The starting design is a 69-residue minibinder modelled against orotate phosphoribosyltransferase from a Planctomycetota bacterium. It sits on the target mainly through its second and third helices. All structures and outcomes here are computational predictions, with no experimental measurement behind them.

Target: MNDLREGLKACVHEGPVTLASGKVSDFYVDGRLLTLDAQGSLLVGQAVLERVKALGATAVAGPTTGACPIVSAAGVLAAQEGLPLRLVYVRSQAKGHGMEKAVEGPPLTAEDKVLFVEDVVTSGGSLARAVERLRADTPATVIGALCLLDRQAGGAAALAEIGVELHALATRSDLDPSFQPPN

Starting binder: MYKNADKVYEYLSKFMTEEEKEDFLAEMKFFEDKGASLERARRYEKFLAADVLNEDPEAMEEFERIYNQ

Predicted complex (target, then binder):
């Protein structure tokens, strides 16, 4: 896990960053620097698979697009161990024509236990919406969520509102010694 | 839908592209077709607001005011 934490530190941009919205943020994280790196992908997949085993998950799901490399990395490692694991994506938007399913991948059953994954959680809105879409489209049970980084910006509370515990490999407090989390 | 739904959509739409607006309406229809409760629909809009208004506390505060009318 030390290499994973160092990898996450490398994803952080120090100082003010101008976002696409034009707003300025004091803390910006690009999780793709870790998830779209061969060694980073390996470490991430190992961490996810460890959580899959600990929680007894039968499926890993994530919203498109940031979670897709994470889902795939876990799947490859599960296959190497002979561990059955279903992999699904939850579309970030429901298109009007042809959109009767939000979940892409093998069908999930009432016996499936889903671990959601995400690279960086800020507000948790995207992840919470993906959970709600999967629940509307499948009979599966969502047993938790795991992110690489929790920015401590409301995401855990948003997921708790829908009965989902958010686990994190690191928090903003872990990576930013000057940060004081909101009460 | 619920009493202030038009005002909530009108406010959030100021921060969305035309494609995002179409996607929102399709998502609300998706949940309606699946029989989602009014409470679930309102919760979904709150999560959407969190994404759309990311790190804009003034806009989020105004959303909360409209949402809770």
């Amino acid at each position: 896990m030390n290499d994973l934490r160092e990898g996450l530190k490398a994803c952080v941009h120090e100082g003010p960053v101008t976002l696409a919205s034009g707003k300025v943020s004091d803390f910006y994280v690009d999780g793709r620097l870790l998830t779209l790196d061969a060694q980073g992908s390996l470490l991430v997949g190992q961490a996810v698979l460890e959580r899959v085993k600990a929680l007894g998950a039968t499926a890993v799901a994530g919203p498109t697009t940031g979670a897709c490399p994470i889902v795939s990395a876990a799947g490859v490692l599960a296959a190497q161990e002979g561990l059955p694991l279903r992999l699904v994506y939850v579309r970030s938007q429901a298109k009007g024509h042809g959109m009767e399913k939000a979940v892409e991948g093998p069908p999930l059953t009432a016996e499936d236990k889903v671990l959601f994954v995400e690279d960086v959680v800020t507000s948790g809105g995207s992840l919470a919406r993906a959970v709600e879409r999967l629940r509307a489209d499948t009979p599966a049970t969502v047993i938790g969520a795991l992110c690489l980084l929790d920015r401590q910006a409301g995401g855990a509370a948003a997921l708790a509102e829908i009965g989902v515990e958010l686990h994190a490999l690191a928090t903003r407090s872990d990576l930013d010694p000057s940060f004081q989390p909101p009460n | 839908m619920y009493k202030n739904a038009d005002k909530v959509y009108e406010y959030l739409s100021k921060f969305m592209t035309e494609e995002e607006k179409e996607d929102f309406l399709a998502e609300m229809k998706f949940f309606e077709d699946k029989g989602a409760s009014l409470e679930r629909a309102r919760r979904y809009e709150k999560f959407l607001a969190a994404d759309v208004l990311n790190e804009d506390p003034e806009a989020m505060e105004e959303f909360e005011r409209i949402y809770n009318q």

From helix 2, binder Phe30 and Phe31 rest against target Ala136, while Glu27 forms salt bridges with target Arg129 and Arg133. From helix 3, binder Phe47 lies among target Gly125, Ala128, Arg129, Ala158 and Ile162, and Asp51 also pairs with target Arg129. This design is the first lead, and every substitution is made in the binder.

What does Ala26Arg do in helix 2?

Result: The design is about as likely to bind as the start, by the model, and is set aside. Alanine has no lasting contact, whereas arginine hydrogen-bonds to target Gln93. Such a bond may add little when water can serve both partners equally well.

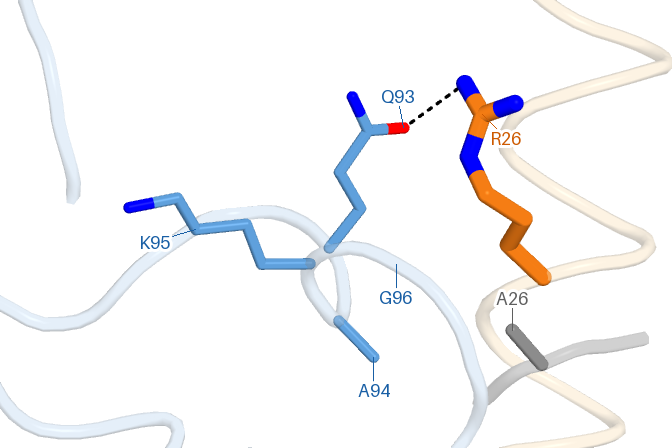
Ala26Arg near target Gln93 and Lys95, with the old side chain gray, the new one orange and target residues blue. The close-ups each come from a single predicted structure, whose polar contacts are dashed; the description keeps to bonds found in a majority of the models.

How do Ala50Leu in helix 3 and Asn54Trp in the following loop fare?

Result: The pair outperforms the start in silico and becomes the current lead. Ala50 only grazes target Ser123, while Leu50 hydrogen-bonds to it through its backbone. Asn54 brushes target Thr122, whereas the broad tryptophan ring covers target Thr122, Ser123, Arg151 and Ala153. More buried surface may help, but neither substitution can be credited alone.

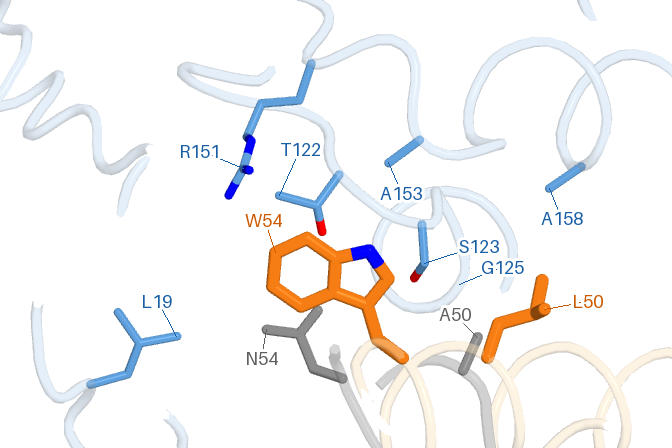
Asn54Trp and Ala50Leu beside target Thr122, Ser123, Arg151 and Ala153.

What happens with Ala26Gly?

Result: This is a predicted gain, and Gly26 is kept. Alanine skims target Ala94, and glycine skims the target loop from Ala94 to Gly96. These faint contacts do not explain the gain, and simple crowding is doubtful because arginine is tolerated here.

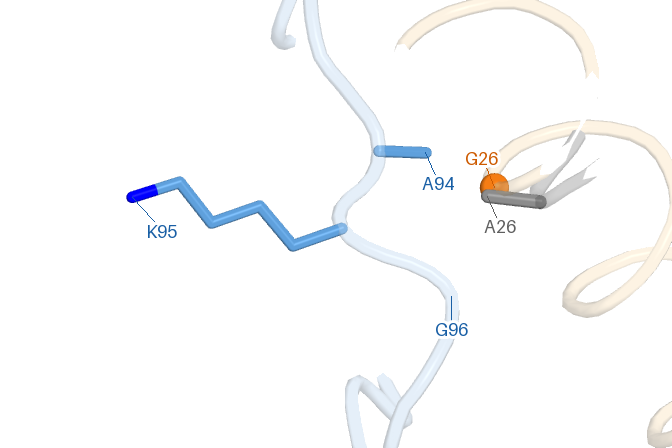
Ala26Gly next to target Ala94, Lys95 and Gly96.

How does Leu48Val in helix 3 compare?

Result: It is predicted to bind worse, so the current lead stands. Both side chains lean on target Arg129, leaving the contacts with no clear explanation to offer.

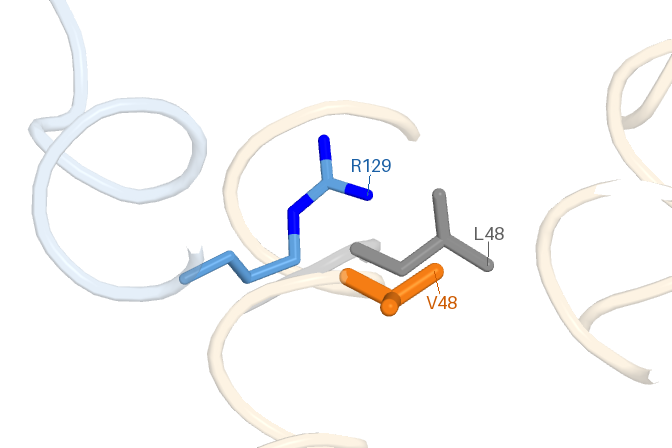
Leu48Val beside target Arg129.

What comes of Arg40Val with Leu53Phe, both in helix 3?

Result: The design is more likely to bind, by the model, and both substitutions carry forward. Valine gives up the salt bridge from Arg40 to target Glu132, and phenylalanine loses the faint touch of Leu53 on target Lys23. Binder Glu27 also loses its bridge to target Arg129. The gain is unexplained, but the Arg40 bridge appears dispensable.

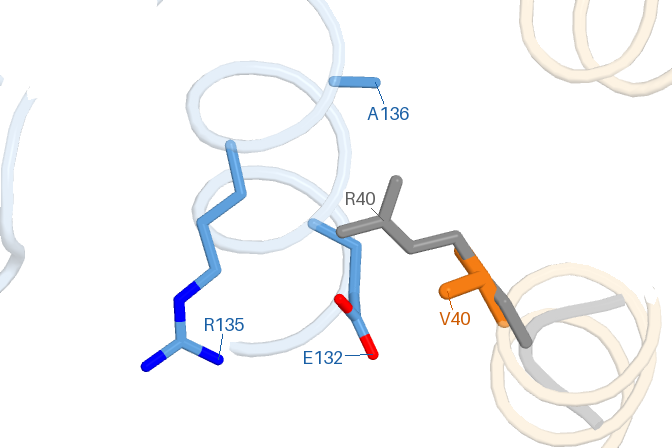
Arg40Val near target Glu132, Arg135 and Ala136.

What about Glu27Arg in helix 2 with Glu55Tyr in the loop?

Result: The predicted loss is large, and the pair is dropped. The model finds no reliable placement for this binder. In the current lead, Glu27 pairs with target Arg133, while Glu55 merely brushes target Lys23 and Val24. Putting a positive charge near the target's arginines is a plausible cause, though the tyrosine may contribute.

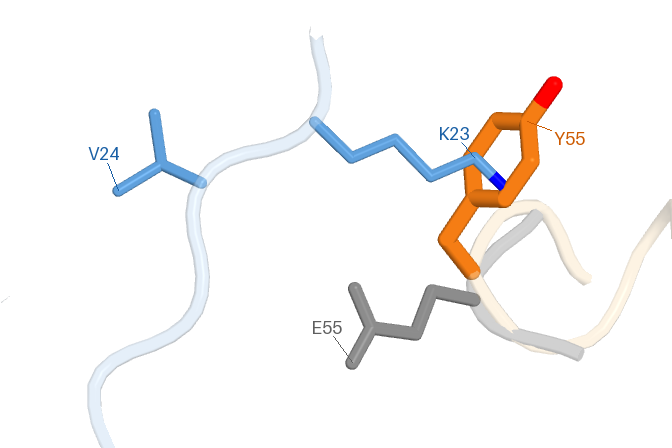
Glu55Tyr, laid onto the earlier design's pose, near target Lys23 and Val24.

What does Asp33Val do in helix 2?

Result: It underperforms badly in silico and is discarded. Asp33 has no lasting target contact, yet the variant cannot be placed with confidence. Contacts do not account for this; the lost charge or a disturbance within the binder might.

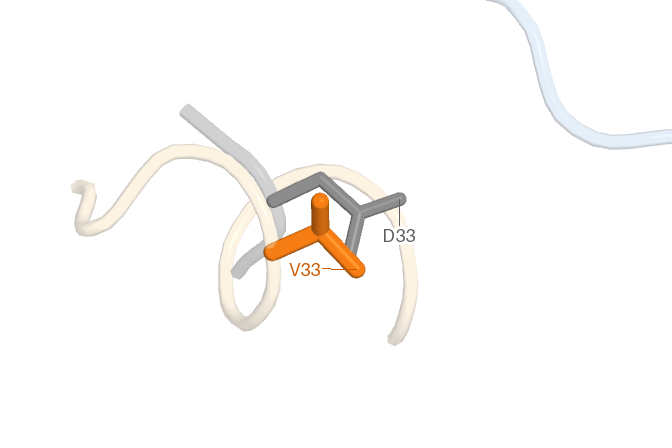
Asp33Val, laid onto the earlier design's pose, with no target residue close enough to draw.

How does Tyr44Val in helix 3 fare?

Result: It is predicted to bind better and becomes the current lead. Tyrosine lies against target Arg129, Glu132 and Arg133, hydrogen-bonding to the last. Valine keeps only the contacts with target Arg129 and Glu132, but binder Glu27 regains its bridge to Arg129. The smaller side chain may leave that arginine room to pair.

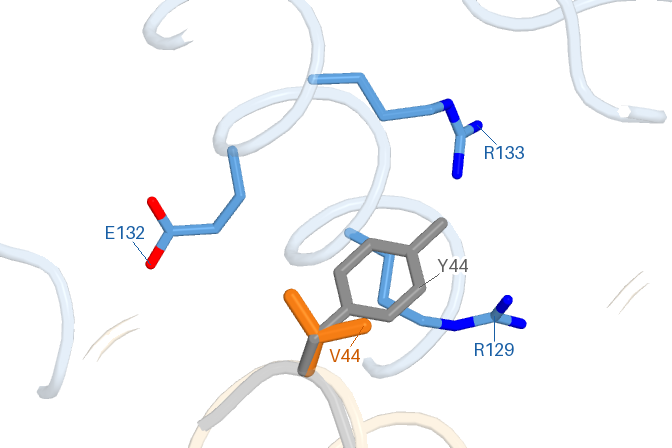
Tyr44Val facing target Arg129, Glu132 and Arg133.

What follows from Phe31Trp in helix 2?

Result: This design is far less likely to bind, by the model, so Phe31 stays. Both rings meet target Glu132, Arg133 and Ala136, but binder Lys34 loses contact with Ala136. The larger ring may fit this surface poorly.

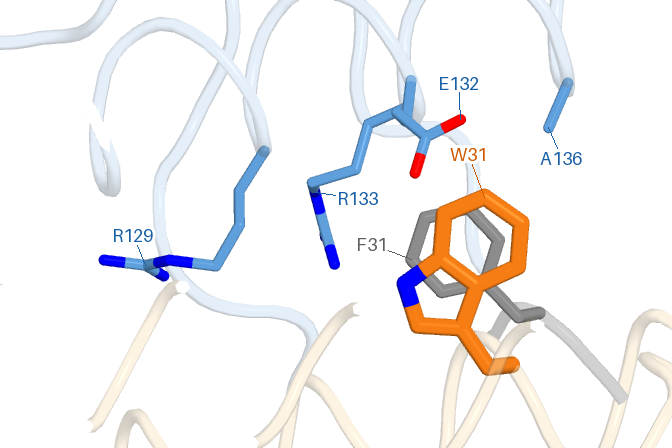
Phe31Trp against target Glu132, Arg133 and Ala136.

And Phe31Leu?

Result: It underperforms the current lead in silico and is not kept. Leucine loses target Glu132 and Arg133 and only grazes Ala136, from which binder Phe30 also pulls away. Together with the tryptophan result, this suggests a site suited to a single flat ring.

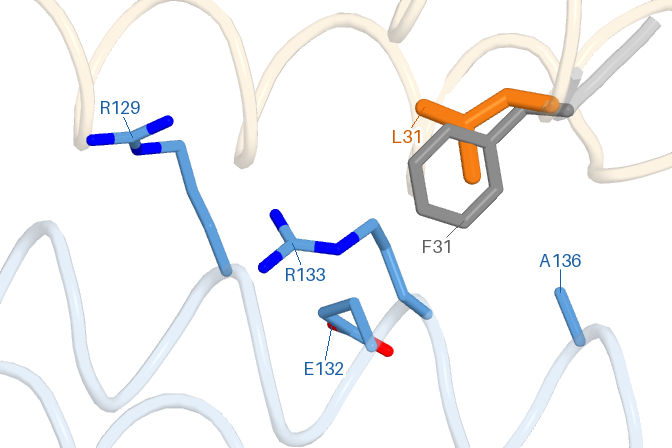
Phe31Leu near target Glu132, Arg133 and Ala136.

What do Arg43Ile and Leu48Tyr do in helix 3?

Result: The pair is predicted to bind far worse and is rejected. No dependable pose emerges. Isoleucine cannot reproduce the salt bridge to target Glu132 made by Arg43, which also touches target Ile162. Tyrosine adds bulk where Leu48 meets target Arg129. Either change could be responsible.

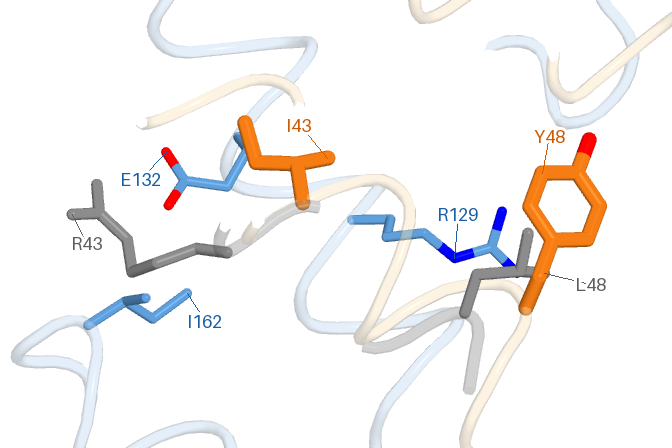
Arg43Ile and Leu48Tyr, laid onto the earlier design's pose, near target Arg129, Glu132 and Ile162.

How do Lys46Tyr and Phe47Arg compare, further along that helix?

Result: They bring a large predicted loss, and the current lead stands. The binder's position becomes uncertain. Tyrosine removes the charge that pairs Lys46 with target Glu161, while arginine puts a charge where Phe47 fills a largely nonpolar patch beside target Arg129. Both look unfavorable, but their effects cannot be separated.

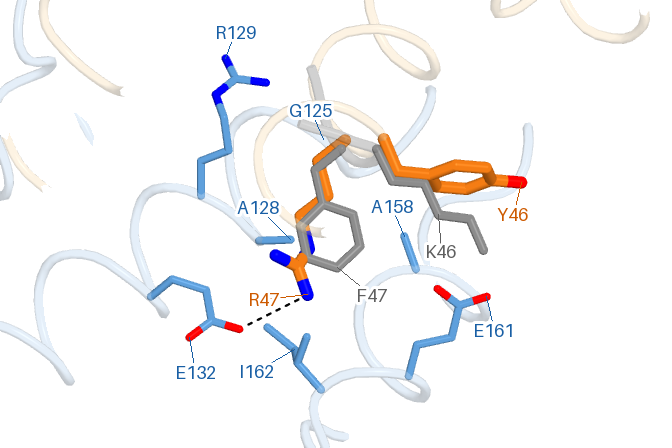
Phe47Arg and Lys46Tyr near target Ala128, Arg129, Glu161 and Ile162.

What happens with Phe31Tyr and Val44Ala?

Result: The design roughly matches the current lead in silico and is not adopted. Tyrosine keeps the ring contacts with target Glu132, Arg133 and Ala136, consistent with a single-ring preference. Alanine loses target Glu132 and only skims Arg129. Both may be tolerated, or their effects may cancel.

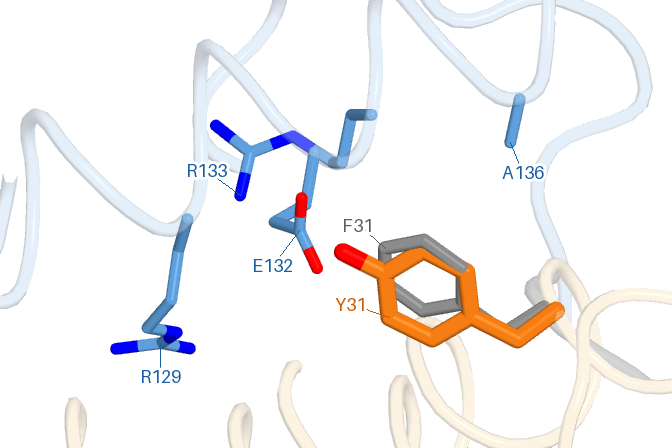
Phe31Tyr against target Glu132, Arg133 and Ala136.

What does Trp54Pro do in the loop?

Result: Predicted binding is essentially unchanged, and Trp54 stays. Proline keeps contact with target Leu19 but loses Thr122, Ser123 and Ala153. Binder Glu55 now touches target Thr122 and pairs with target Arg151, perhaps compensating. The large ring therefore seems replaceable.

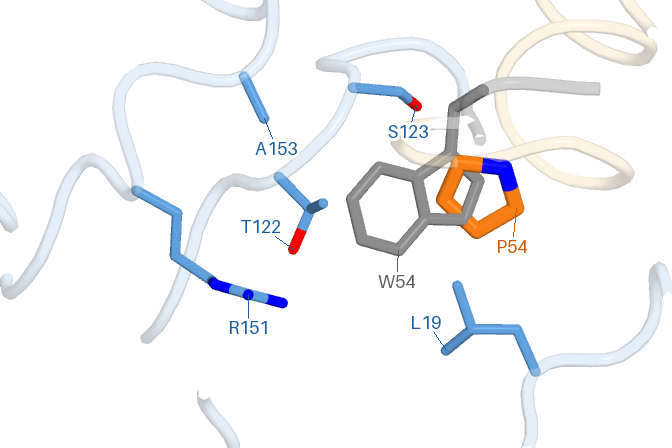
Trp54Pro near target Leu19, Thr122, Ser123 and Arg151.

What if Gly26Ala and Val44Tyr restore the starting residues at those positions?

Result: The design is less likely to bind, by the model, so Gly26 and Val44 remain. Alanine brushes target Met99 instead of the target loop around Gly96. Tyrosine touches target Arg129 but not Glu132, and binder Glu27 again loses its bridge to Arg129. This supports the idea that a bulky residue 44 hinders that pairing.

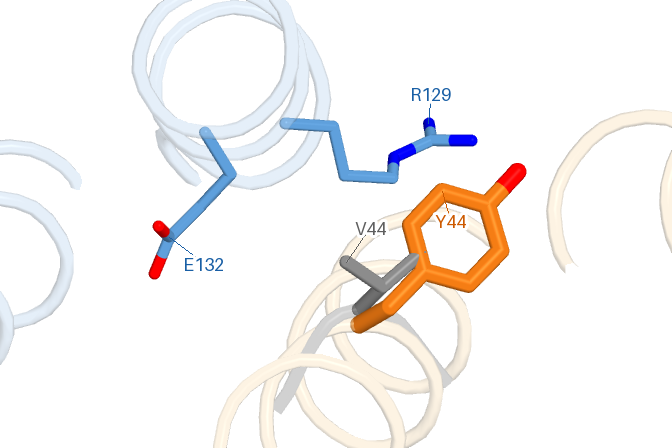
Val44Tyr beside target Arg129 and Glu132.

How does Leu48Val fare alongside Val52Leu in helix 3?

Result: The pair is a predicted gain and becomes the current lead. Residue 48 still rests on target Arg129. Val52 has no lasting contact, whereas the backbone of Leu52 hydrogen-bonds to target Lys23. Since Leu48Val alone was a predicted loss, Leu52 may drive the gain, but it is untested alone and the surrounding sequence has changed.

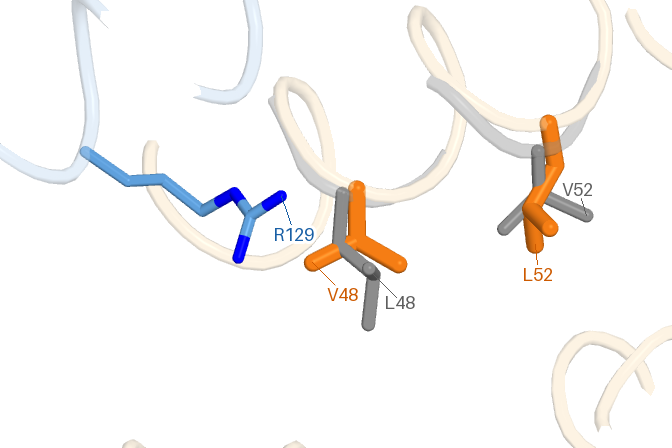
Leu48Val, from the design that also carries Val52Leu, beside target Arg129.

What comes of Asp23Ile in helix 2 with Phe47Ile in helix 3?

Result: The design underperforms by a wide margin in silico and is dropped. Residue 23 touches target Gln93 either way. Ile47 keeps most of the ring's contacts but misses target Ala158. Binder Asp51 loses its hydrogen bonds to the backbone of target Gly125 and Ser126, and binder Arg43 comes close to the like-charged target Arg135. Losing the ring may shift helix 3, though Asp23Ile could share the blame.

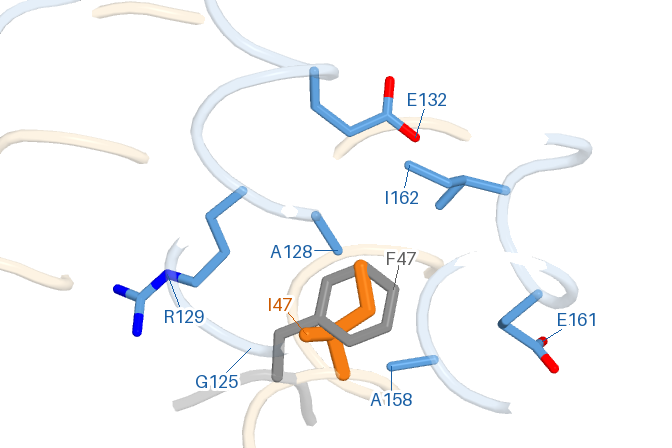
Phe47Ile among target Gly125, Ala128, Arg129, Ala158 and Ile162.

The best design overall carries Ala26Gly, Arg40Val, Tyr44Val, Leu48Val, Ala50Leu, Val52Leu, Leu53Phe and Asn54Trp. It is predicted to bind far better than the start, with a confidently modelled interface.

Final binder: MYKNADKVYEYLSKFMTEEEKEDFLGEMKFFEDKGASLEVARRVEKFVALDLFWEDPEAMEEFERIYNQ

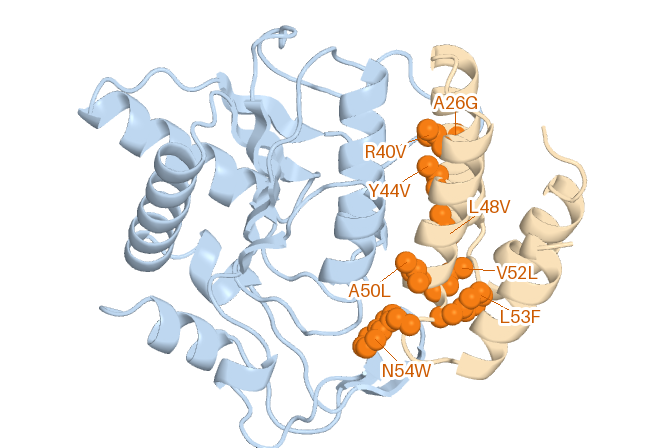
The final complex, with the target pale blue, the binder pale orange and side chains that differ from the start as orange spheres.

For this target, the predictions favor an aromatic core surrounded by complementary charges. Binder Phe30 and Phe31 cover the surface around target Arg133 and Ala136, with a single ring preferred at 31. Binder Phe47 fills the patch formed by target Ala128, Ala158 and Ile162. Acidic binder residues at 27 and 51 meet target Arg129, with Asp51 also bonding to the backbone of target Gly125 and Ser126. Basic binder residues at 34, 43 and 46 pair with target Asp137, Glu132 and Glu161, respectively. These charges and Phe47 are supported by the modelled structure and, for some, by paired substitutions, but none is tested alone.

At the margins of the binder's interface, the predictions favor glycine at 26, valine over tyrosine at 44, and Leu52 together with Val48, while position 54 accepts tryptophan or proline. They argue against tryptophan or leucine at 31 and valine at 33, and suggest caution about reversing the charge at 27, removing it at 43 or 46, or giving up the ring at 47.